# A nanobody against a Rotaria socialis PDZ domain-containing protein

The target, a PDZ domain-containing protein from Rotaria socialis (possibly just one domain of it): MSTYTMLHVTIQRDSNSVPWGFRMAGGRDHGGPLQIQTVNPNSLSERCGMRTNDYILRIGQISAEFLQHQEAHELIKRQSNVLDLILQRGAVPTTADYNSRANFPTHQPAQHRPPAHVVPQSQYQPPPQHHSSQVFI

The starting nanobody (VHH): QVKLEESGGGLVQAGGSLRLSCAASGSTSSINIMGWFRQAPGKEREFVADIIVEDGKTYYADSVKGRFTIYRDNYKNTVYLQMNSLKPEDTAVYYCNAIGPWYGGSYWGQGTQVTVSS

Modelled complex:
Amino acid sequence: MSTYTMLHVTIQRDSNSVPWGFRMAGGRDHGGPLQIQTVNPNSLSERCGMRTNDYILRIGQISAEFLQHQEAHELIKRQSNVLDLILQRGAVPTTADYNSRANFPTHQPAQHRPPAHVVPQSQYQPPPQHHSSQVFI
Amino acid sequence: QVKLEESGGGLVQAGGSLRLSCAASGSTSSINIMGWFRQAPGKEREFVADIIVEDGKTYYADSVKGRFTIYRDNYKNTVYLQMNSLKPEDTAVYYCNAIGPWYGGSYWGQGTQVTVSS
Repeated sequence: MSTYTMLHVTIQRDSNSVPWGFRMAGGRDHGGPLQIQTVNPNSLSERCGMRTNDYILRIGQISAEFLQHQEAHELIKRQSNVLDLILQRGAVPTTADYNSRANFPTHQPAQHRPPAHVVPQSQYQPPPQHHSSQVFI
Repeated sequence: QVKLEESGGGLVQAGGSLRLSCAASGSTSSINIMGWFRQAPGKEREFVADIIVEDGKTYYADSVKGRFTIYRDNYKNTVYLQMNSLKPEDTAVYYCNAIGPWYGGSYWGQGTQVTVSS
């Protein structure tokens, strides 16, 4: 009984000038998980099965669970002709659970975290306009 | 918590075969993807293959496609990597990896050495 689906998506392109075709939001520095915000119609990403609201768990070999937004962007930018992703569709940690875990390695028991994580749990804010308004190549 | 134990590594001549096994124990119901990475001395760890538990779909790195086959025994929570037509460049420590959802974690085995001599 699972309220989510996990997907392995491999997007191939002929050159670095071809955009992947999606925009993402979130990241540790934004208080929430990395999430696909838009998928461009008829893009490589759409044809490979990516959907709006998918959560990004792995980029290549790197766990994306607690990456900062810019870290994820740079990691995707470094990919050449193949972008390999693990996505989760559905069920995602609450903002409070996310912030509680963001200061610990993903495979270790939870540990005490800084008091700054008492910020409001209910806010998973919209992506920053200057980063979330476009597909980065 | 999940524990992963790899086995089946060893020394083999080029052109030979090995089968790696990774047995998962503990809270295994949270595991959604099982797979293999490898790391040769002085190199970054690289993806080899994985399998989606729910539907059995598999994915392979281009360097091993056609030579390696990943499969899973649903009954035993064990994933296997059949490695055929081995090359010296396949020499590495092979690590089992299991990934759950956001709360399910990411787990690594201790690794098993594969050495392919020419």

The site centred on the target's strands, which presented Met6, His8, Leu57, Arg58 and Ile86, and extended over loop and helix residues including Tyr4, Glu65, Pro93, Tyr98 and Arg101. The nanobody's CDR1 lay by target Met6, CDR2 by His8 and part of the framework against Arg58 and Gln61, while CDR3 reached across Leu57 to Pro93.

All structures and binding effects here were computed, not measured. Numbering runs sequentially along each chain rather than by an antibody scheme. Each step mutated the parent sequence, meaning the best design up to that point.

## CDR2 beside target His8

In step 1, p.Asp50Val was predicted to bind far worse than the parent sequence. Binder Asp50 had rested against target His8, hydrogen-bonded to it and formed a salt bridge with Arg58. The variant could not be placed reliably, so its contacts were unknown, but valine can supply neither polar interaction, which probably explained the loss.

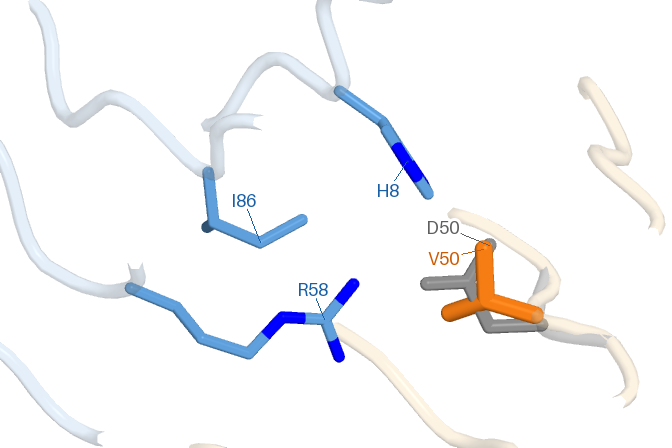
The p.Asp50Val variant laid onto the parent's pose, with the old side chain gray, the new one orange and target His8, Arg58 and Ile86 blue. The close-ups each come from a single predicted structure, whose polar contacts are dashed; some don't hold up in repeat predictions, and the text doesn't count them.

## CDR3 over target Leu57

For the p.Gly100Val variant in step 2, predicted binding deteriorated. Binder Gly100 had only grazed target Met6 and Leu57. Those hydrophobic neighbours might seem to invite a valine, but the variant gave no trustworthy pose. There may have been too little room for a branched side chain.

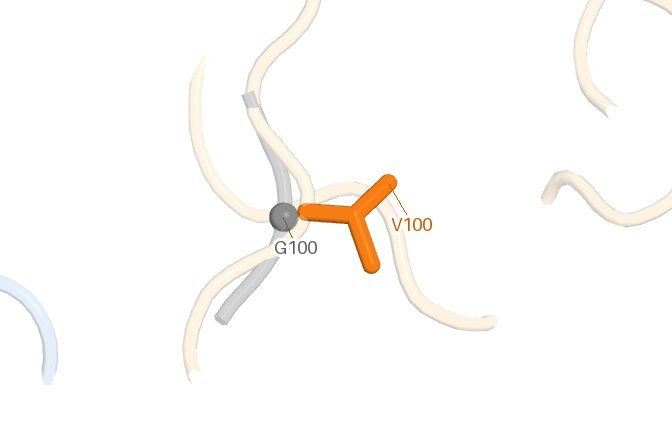
The p.Gly100Val variant laid onto the parent's pose, with no target residue near enough to draw.

After p.Gly100Thr in step 3, modelled binding moved downward relative to the parent sequence. Again the binding geometry was uncertain. Threonine is shaped like valine but more polar, so the shared problem was probably branched bulk near target Met6 and Leu57, or the loss of a backbone conformation that glycine adopts easily.

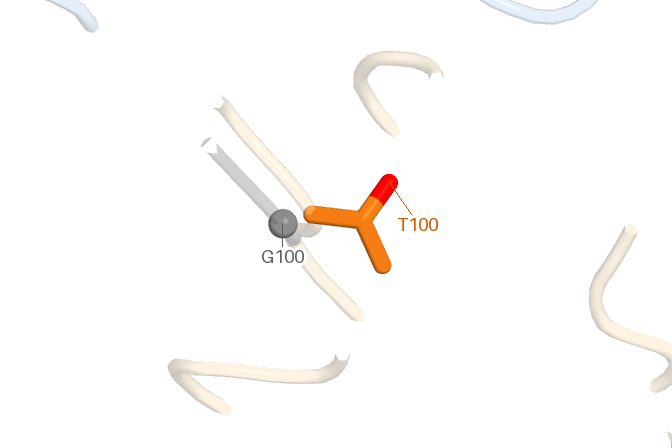
The p.Gly100Thr variant overlaid on the parent's pose, with no target residue in drawing range.

In step 4, p.Trp102Glu pushed predicted binding downward. Binder Trp102 had nestled among target Pro33, Tyr55, Leu57, Glu65, Val92, Pro93 and Tyr98, with a backbone hydrogen bond to Gln88. No dependable pose emerged for the variant. A smaller, charged side chain presumably suited this largely hydrophobic patch poorly, especially with Glu65 nearby.

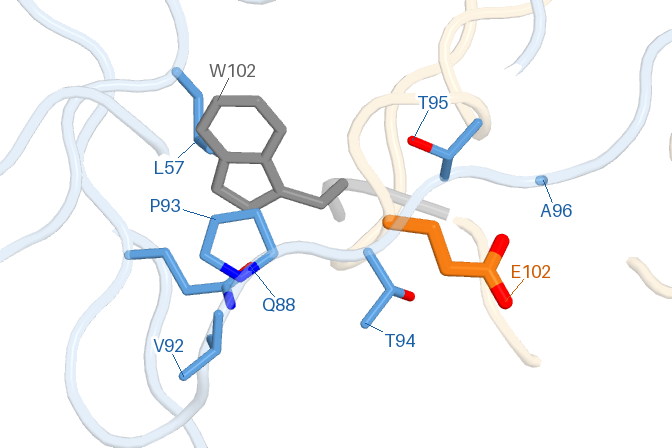
The p.Trp102Glu mutation, with target residues including Leu57, Gln88, Val92 and Pro93.

## The CDR1 and CDR2 loops

Step 5 introduced p.Asn32Gly, and the nanobody's computed hold on the target became much tighter. In CDR1, Asn32 had contacted target Tyr4 and Met6 and hydrogen-bonded to Tyr4, whereas Gly32 merely brushed Met6. The nanobody repositioned, and its Tyr103 gained contact with target Phe66. Removing the side chain, or loosening the backbone, may have allowed a fit worth more than the lost hydrogen bond. This variant became the parent sequence.

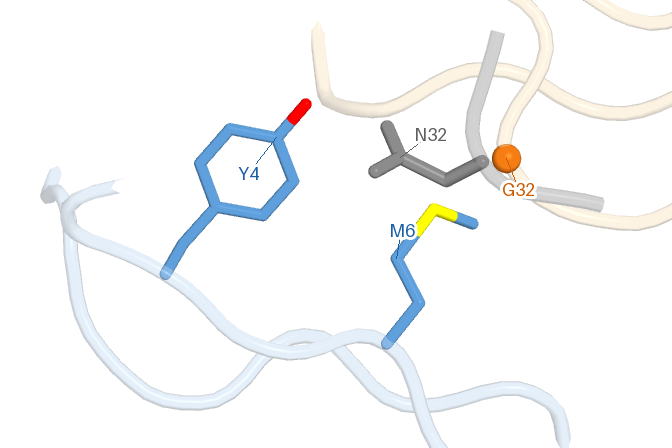
The p.Asn32Gly mutation, with target Tyr4 and Met6.

The p.Val53Ile mutation in step 6 was roughly neutral for predicted binding. Neither side chain at this CDR2 position touched the target consistently, so an extra carbon probably had little to offer. The pose moved, and binder Tyr103 lost its backbone hydrogen bond to target Glu65 and its contact with Phe66, at no evident cost. The parent sequence stayed unchanged.

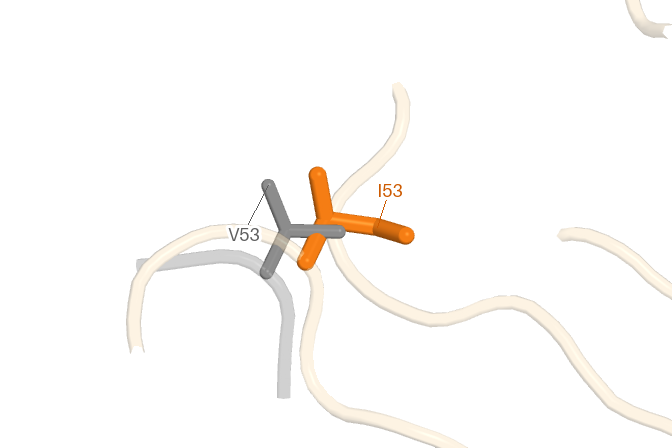
The p.Val53Ile mutation, with no target residue close enough to show.

## CDR3 near target Glu65 and Arg101

In step 7, p.Tyr103Phe was predicted to bind better than the parent sequence. Binder Tyr103 had lain against target Phe66, Pro93, Asp97, Tyr98 and Arg101 and hydrogen-bonded to the Tyr98 backbone. Phenylalanine gave up the Tyr98 interactions but kept the rest, along with the backbone hydrogen bond to Glu65, and binder Pro101 picked up target Met6. The ring was apparently the useful part, and the hydroxyl may not have repaid the cost of shedding water. The mutation was carried forward.

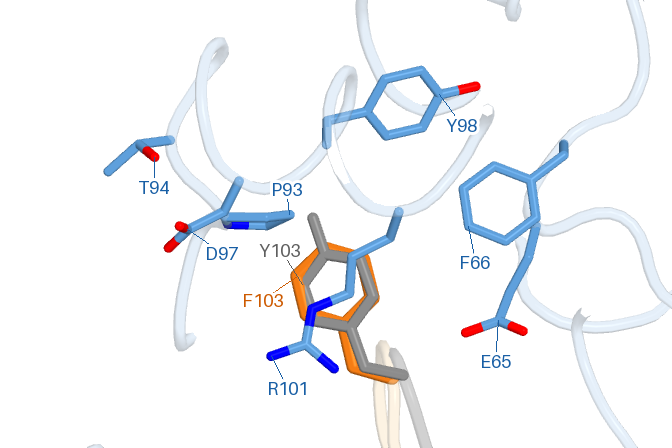
The p.Tyr103Phe mutation, with target residues including Glu65, Phe66, Pro93, Tyr98 and Arg101.

For the p.Gly104Leu variant in step 8, modelled binding weakened. Binder Gly104 had skimmed target Glu65, while leucine just reached Arg101 in an altered pose. Binder Ser30, Arg45 and Trp102 gained backbone hydrogen bonds to target Tyr4, Gln61 and Arg101, respectively. However, Arg45 stopped packing against Gln61, and binder Asp62 and Asn97 lost their hydrogen bonds to target Gln12 and Arg58. Leucine seemed to disturb the wider interface while burying little of itself, and glycine was retained.

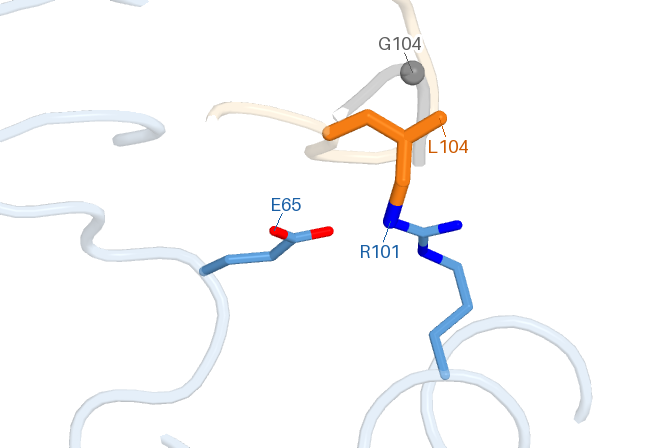
The p.Gly104Leu mutation, with target Glu65 and Arg101.

## CDR1, CDR2 and the target's Met6–His8 strand

After p.Ser30His in step 9, computed binding moved neither up nor down appreciably. Neither serine nor histidine at this CDR1 position made lasting contact with the target, which probably explained the tolerance. The nanobody shifted and its Trp108 lost contact with target Gln61. The mutation was not kept.

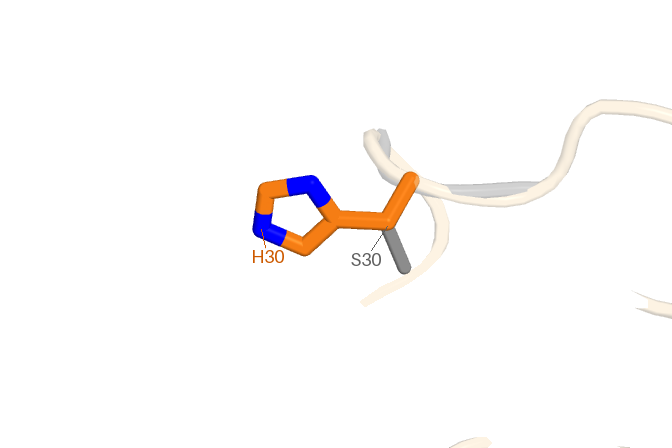
The p.Ser30His mutation, with the parent laid onto the new pose and no target residue near enough to draw.

In step 10, p.Tyr59Trp drove predicted binding down. In CDR2, Tyr59 had leaned on target His8, and tryptophan did the same without finding a new partner. The pose changed, perhaps to accommodate the larger ring, but the contacts alone did not explain the decline.

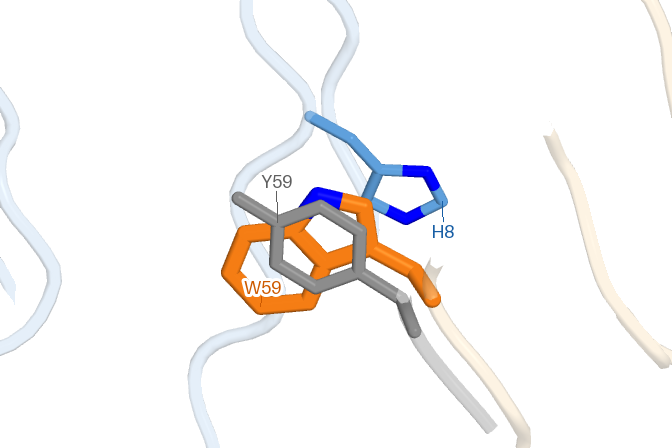
The p.Tyr59Trp mutation, with target His8.

Step 11 made p.Ile33Phe, and the modelled grip on the target became much looser. In CDR1, Ile33 had sat against target Met6 and Ile86. Phenylalanine kept those partners and also reached Leu7 and His8. Touching more residues need not mean fitting better: the broad, rigid ring probably matched this hydrophobic spot less well than isoleucine, which stayed.

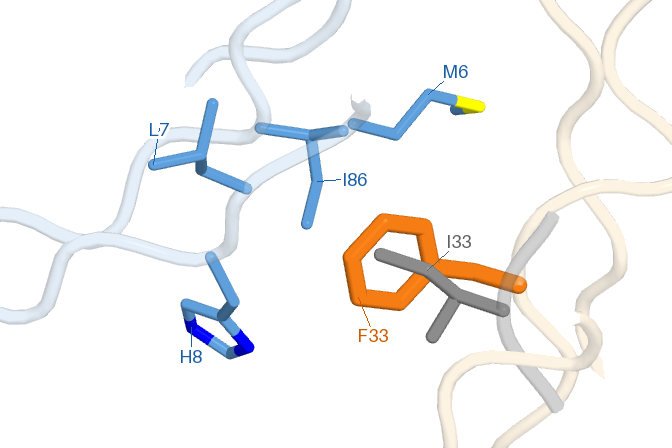
The p.Ile33Phe mutation, with target Met6, Leu7, His8 and Ile86.

## Across target Met6, His8 and Arg58

Together, p.Ile52Asn and p.Ser106Asp in step 12 helped predicted binding. In CDR2, Ile52 had made only glancing contact with target Met6 and His8, whereas Asn52 hydrogen-bonded to the Met6 backbone. In CDR3, Ser106 had lacked a stable partner, whereas Asp106 formed a salt bridge with target Arg58. Binder Tyr59 also gained a hydrogen bond to the target's His8 backbone. Both mutations plausibly improved the polar match, but neither was tested alone, so the credit could not be divided. Both entered the parent sequence.

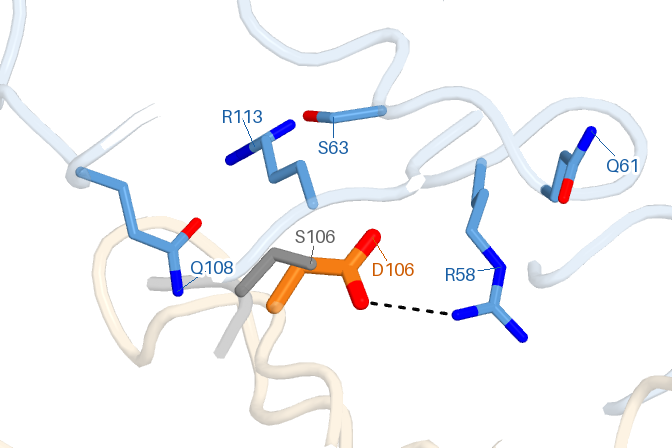
The p.Ser106Asp mutation, with target Arg58, Gln61, Ser63, Gln108 and Arg113.

In step 13, p.Ile99Leu combined with p.Phe103Pro was predicted to bind worse than the parent sequence. In CDR3, Ile99 had contacted target Met6 and Arg58, and leucine kept Met6 but exchanged Arg58 for Leu57 and Ile86. Binder Pro103 retained only target Arg101, losing Phe66, Pro93, Asp97 and the backbone hydrogen bond to Glu65. The pose shifted, separating binder Phe37 from target Arg58. Proline, with neither an aromatic ring nor a backbone NH, was a natural suspect, but its effect could not be separated from leucine's. Neither was kept.

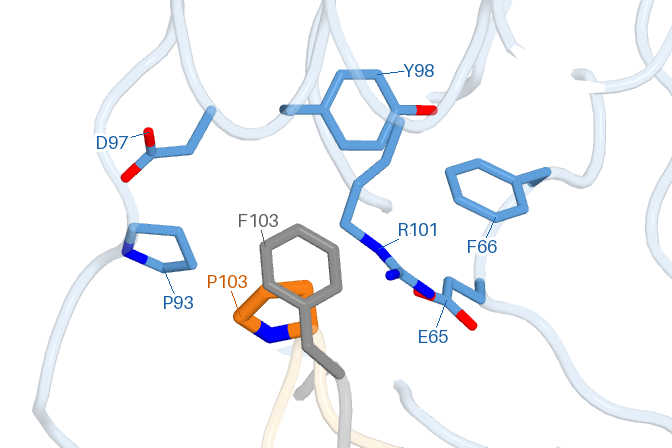
The p.Phe103Pro mutation, with target Glu65, Phe66, Pro93, Asp97, Tyr98 and Arg101.

For the p.Asp50Asn variant in step 14, expected binding declined. Like Asp50, the binder's new asparagine touched and hydrogen-bonded to target His8, but the nanobody moved and its Phe37 lost target Arg58. Asp50 no longer showed a salt bridge to Arg58 in this parent sequence, so the local contacts did not explain the result. Its charge may still have mattered at longer range. That would fit both substitutions here, since asparagine removed the charge and valine, with its larger penalty, removed hydrogen bonding too.

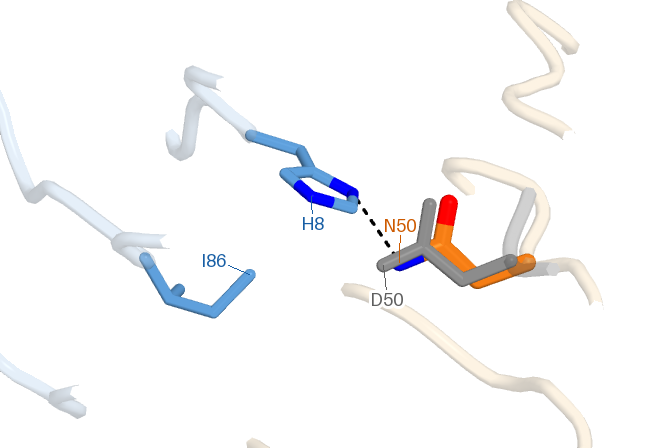
The p.Asp50Asn mutation, with target His8 and Ile86.

After p.Ile33Pro in step 15, modelled binding fell far below that of the parent sequence. Proline kept target Met6 and added Leu7 and His8, but lost Ile86. In the shifted pose, binder Asn52 gained contact with target Leu7 and His8 and a hydrogen bond to the His8 backbone. Meanwhile, framework Phe37 came away from target Arg58 and Gln61, and framework Arg45 lost its hydrogen bond to Gln61. Taken with the phenylalanine result, this suggested that isoleucine's particular shape mattered for seating CDR1.

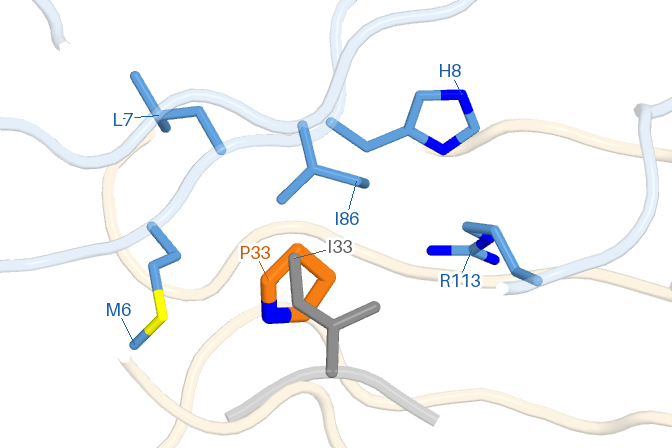
The p.Ile33Pro mutation, with target Met6, Leu7, His8, Ile86 and Arg113.

## The whole interface

The best design carried p.Asn32Gly, p.Ile52Asn, p.Tyr103Phe and p.Ser106Asp. It was predicted to bind far better than the starting nanobody, with a confidently modelled interface.

Its sequence: QVKLEESGGGLVQAGGSLRLSCAASGSTSSIGIMGWFRQAPGKEREFVADINVEDGKTYYADSVKGRFTIYRDNYKNTVYLQMNSLKPEDTAVYYCNAIGPWFGGDYWGQGTQVTVSS

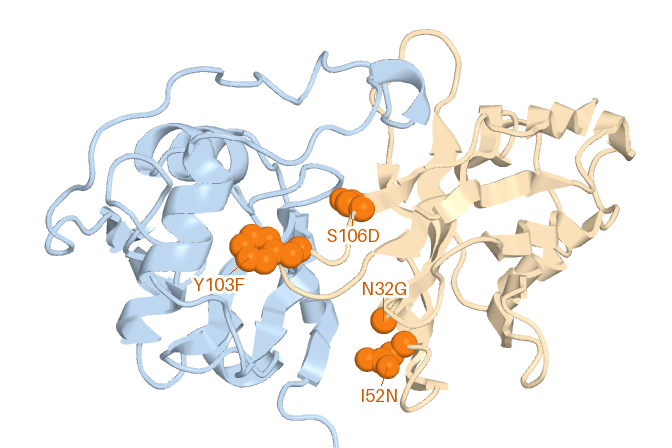
The final complex, with the target pale blue, the binder pale orange and the side chains that differ from the start as orange spheres.

Along the target's strands, the predictions favored a branched aliphatic Ile33 against target Met6 and Ile86, and an acidic Asp50 and aromatic Tyr59 beside target His8. As a pair, they favored a hydrogen-bonding Asn52 for the target's Met6 backbone and an acidic Asp106 for its Arg58. Framework Phe37, Arg45, Phe47 and Trp108 also made contacts but were never varied.

In CDR3, the predictions favored aromatic rings: Trp102 on the hydrophobic patch around target Leu57 and Pro93, and phenylalanine over tyrosine at binder position 103, beside target Phe66. Glycine was preferred to the alternatives tried at binder positions 32, 100 and 104, while the mutations at 30 and 53 made little difference. The changes to avoid, by these predictions, were added bulk at those glycines, larger rings at 33 or 59, proline at 33, loss of the charge at 50 and an acid in place of Trp102.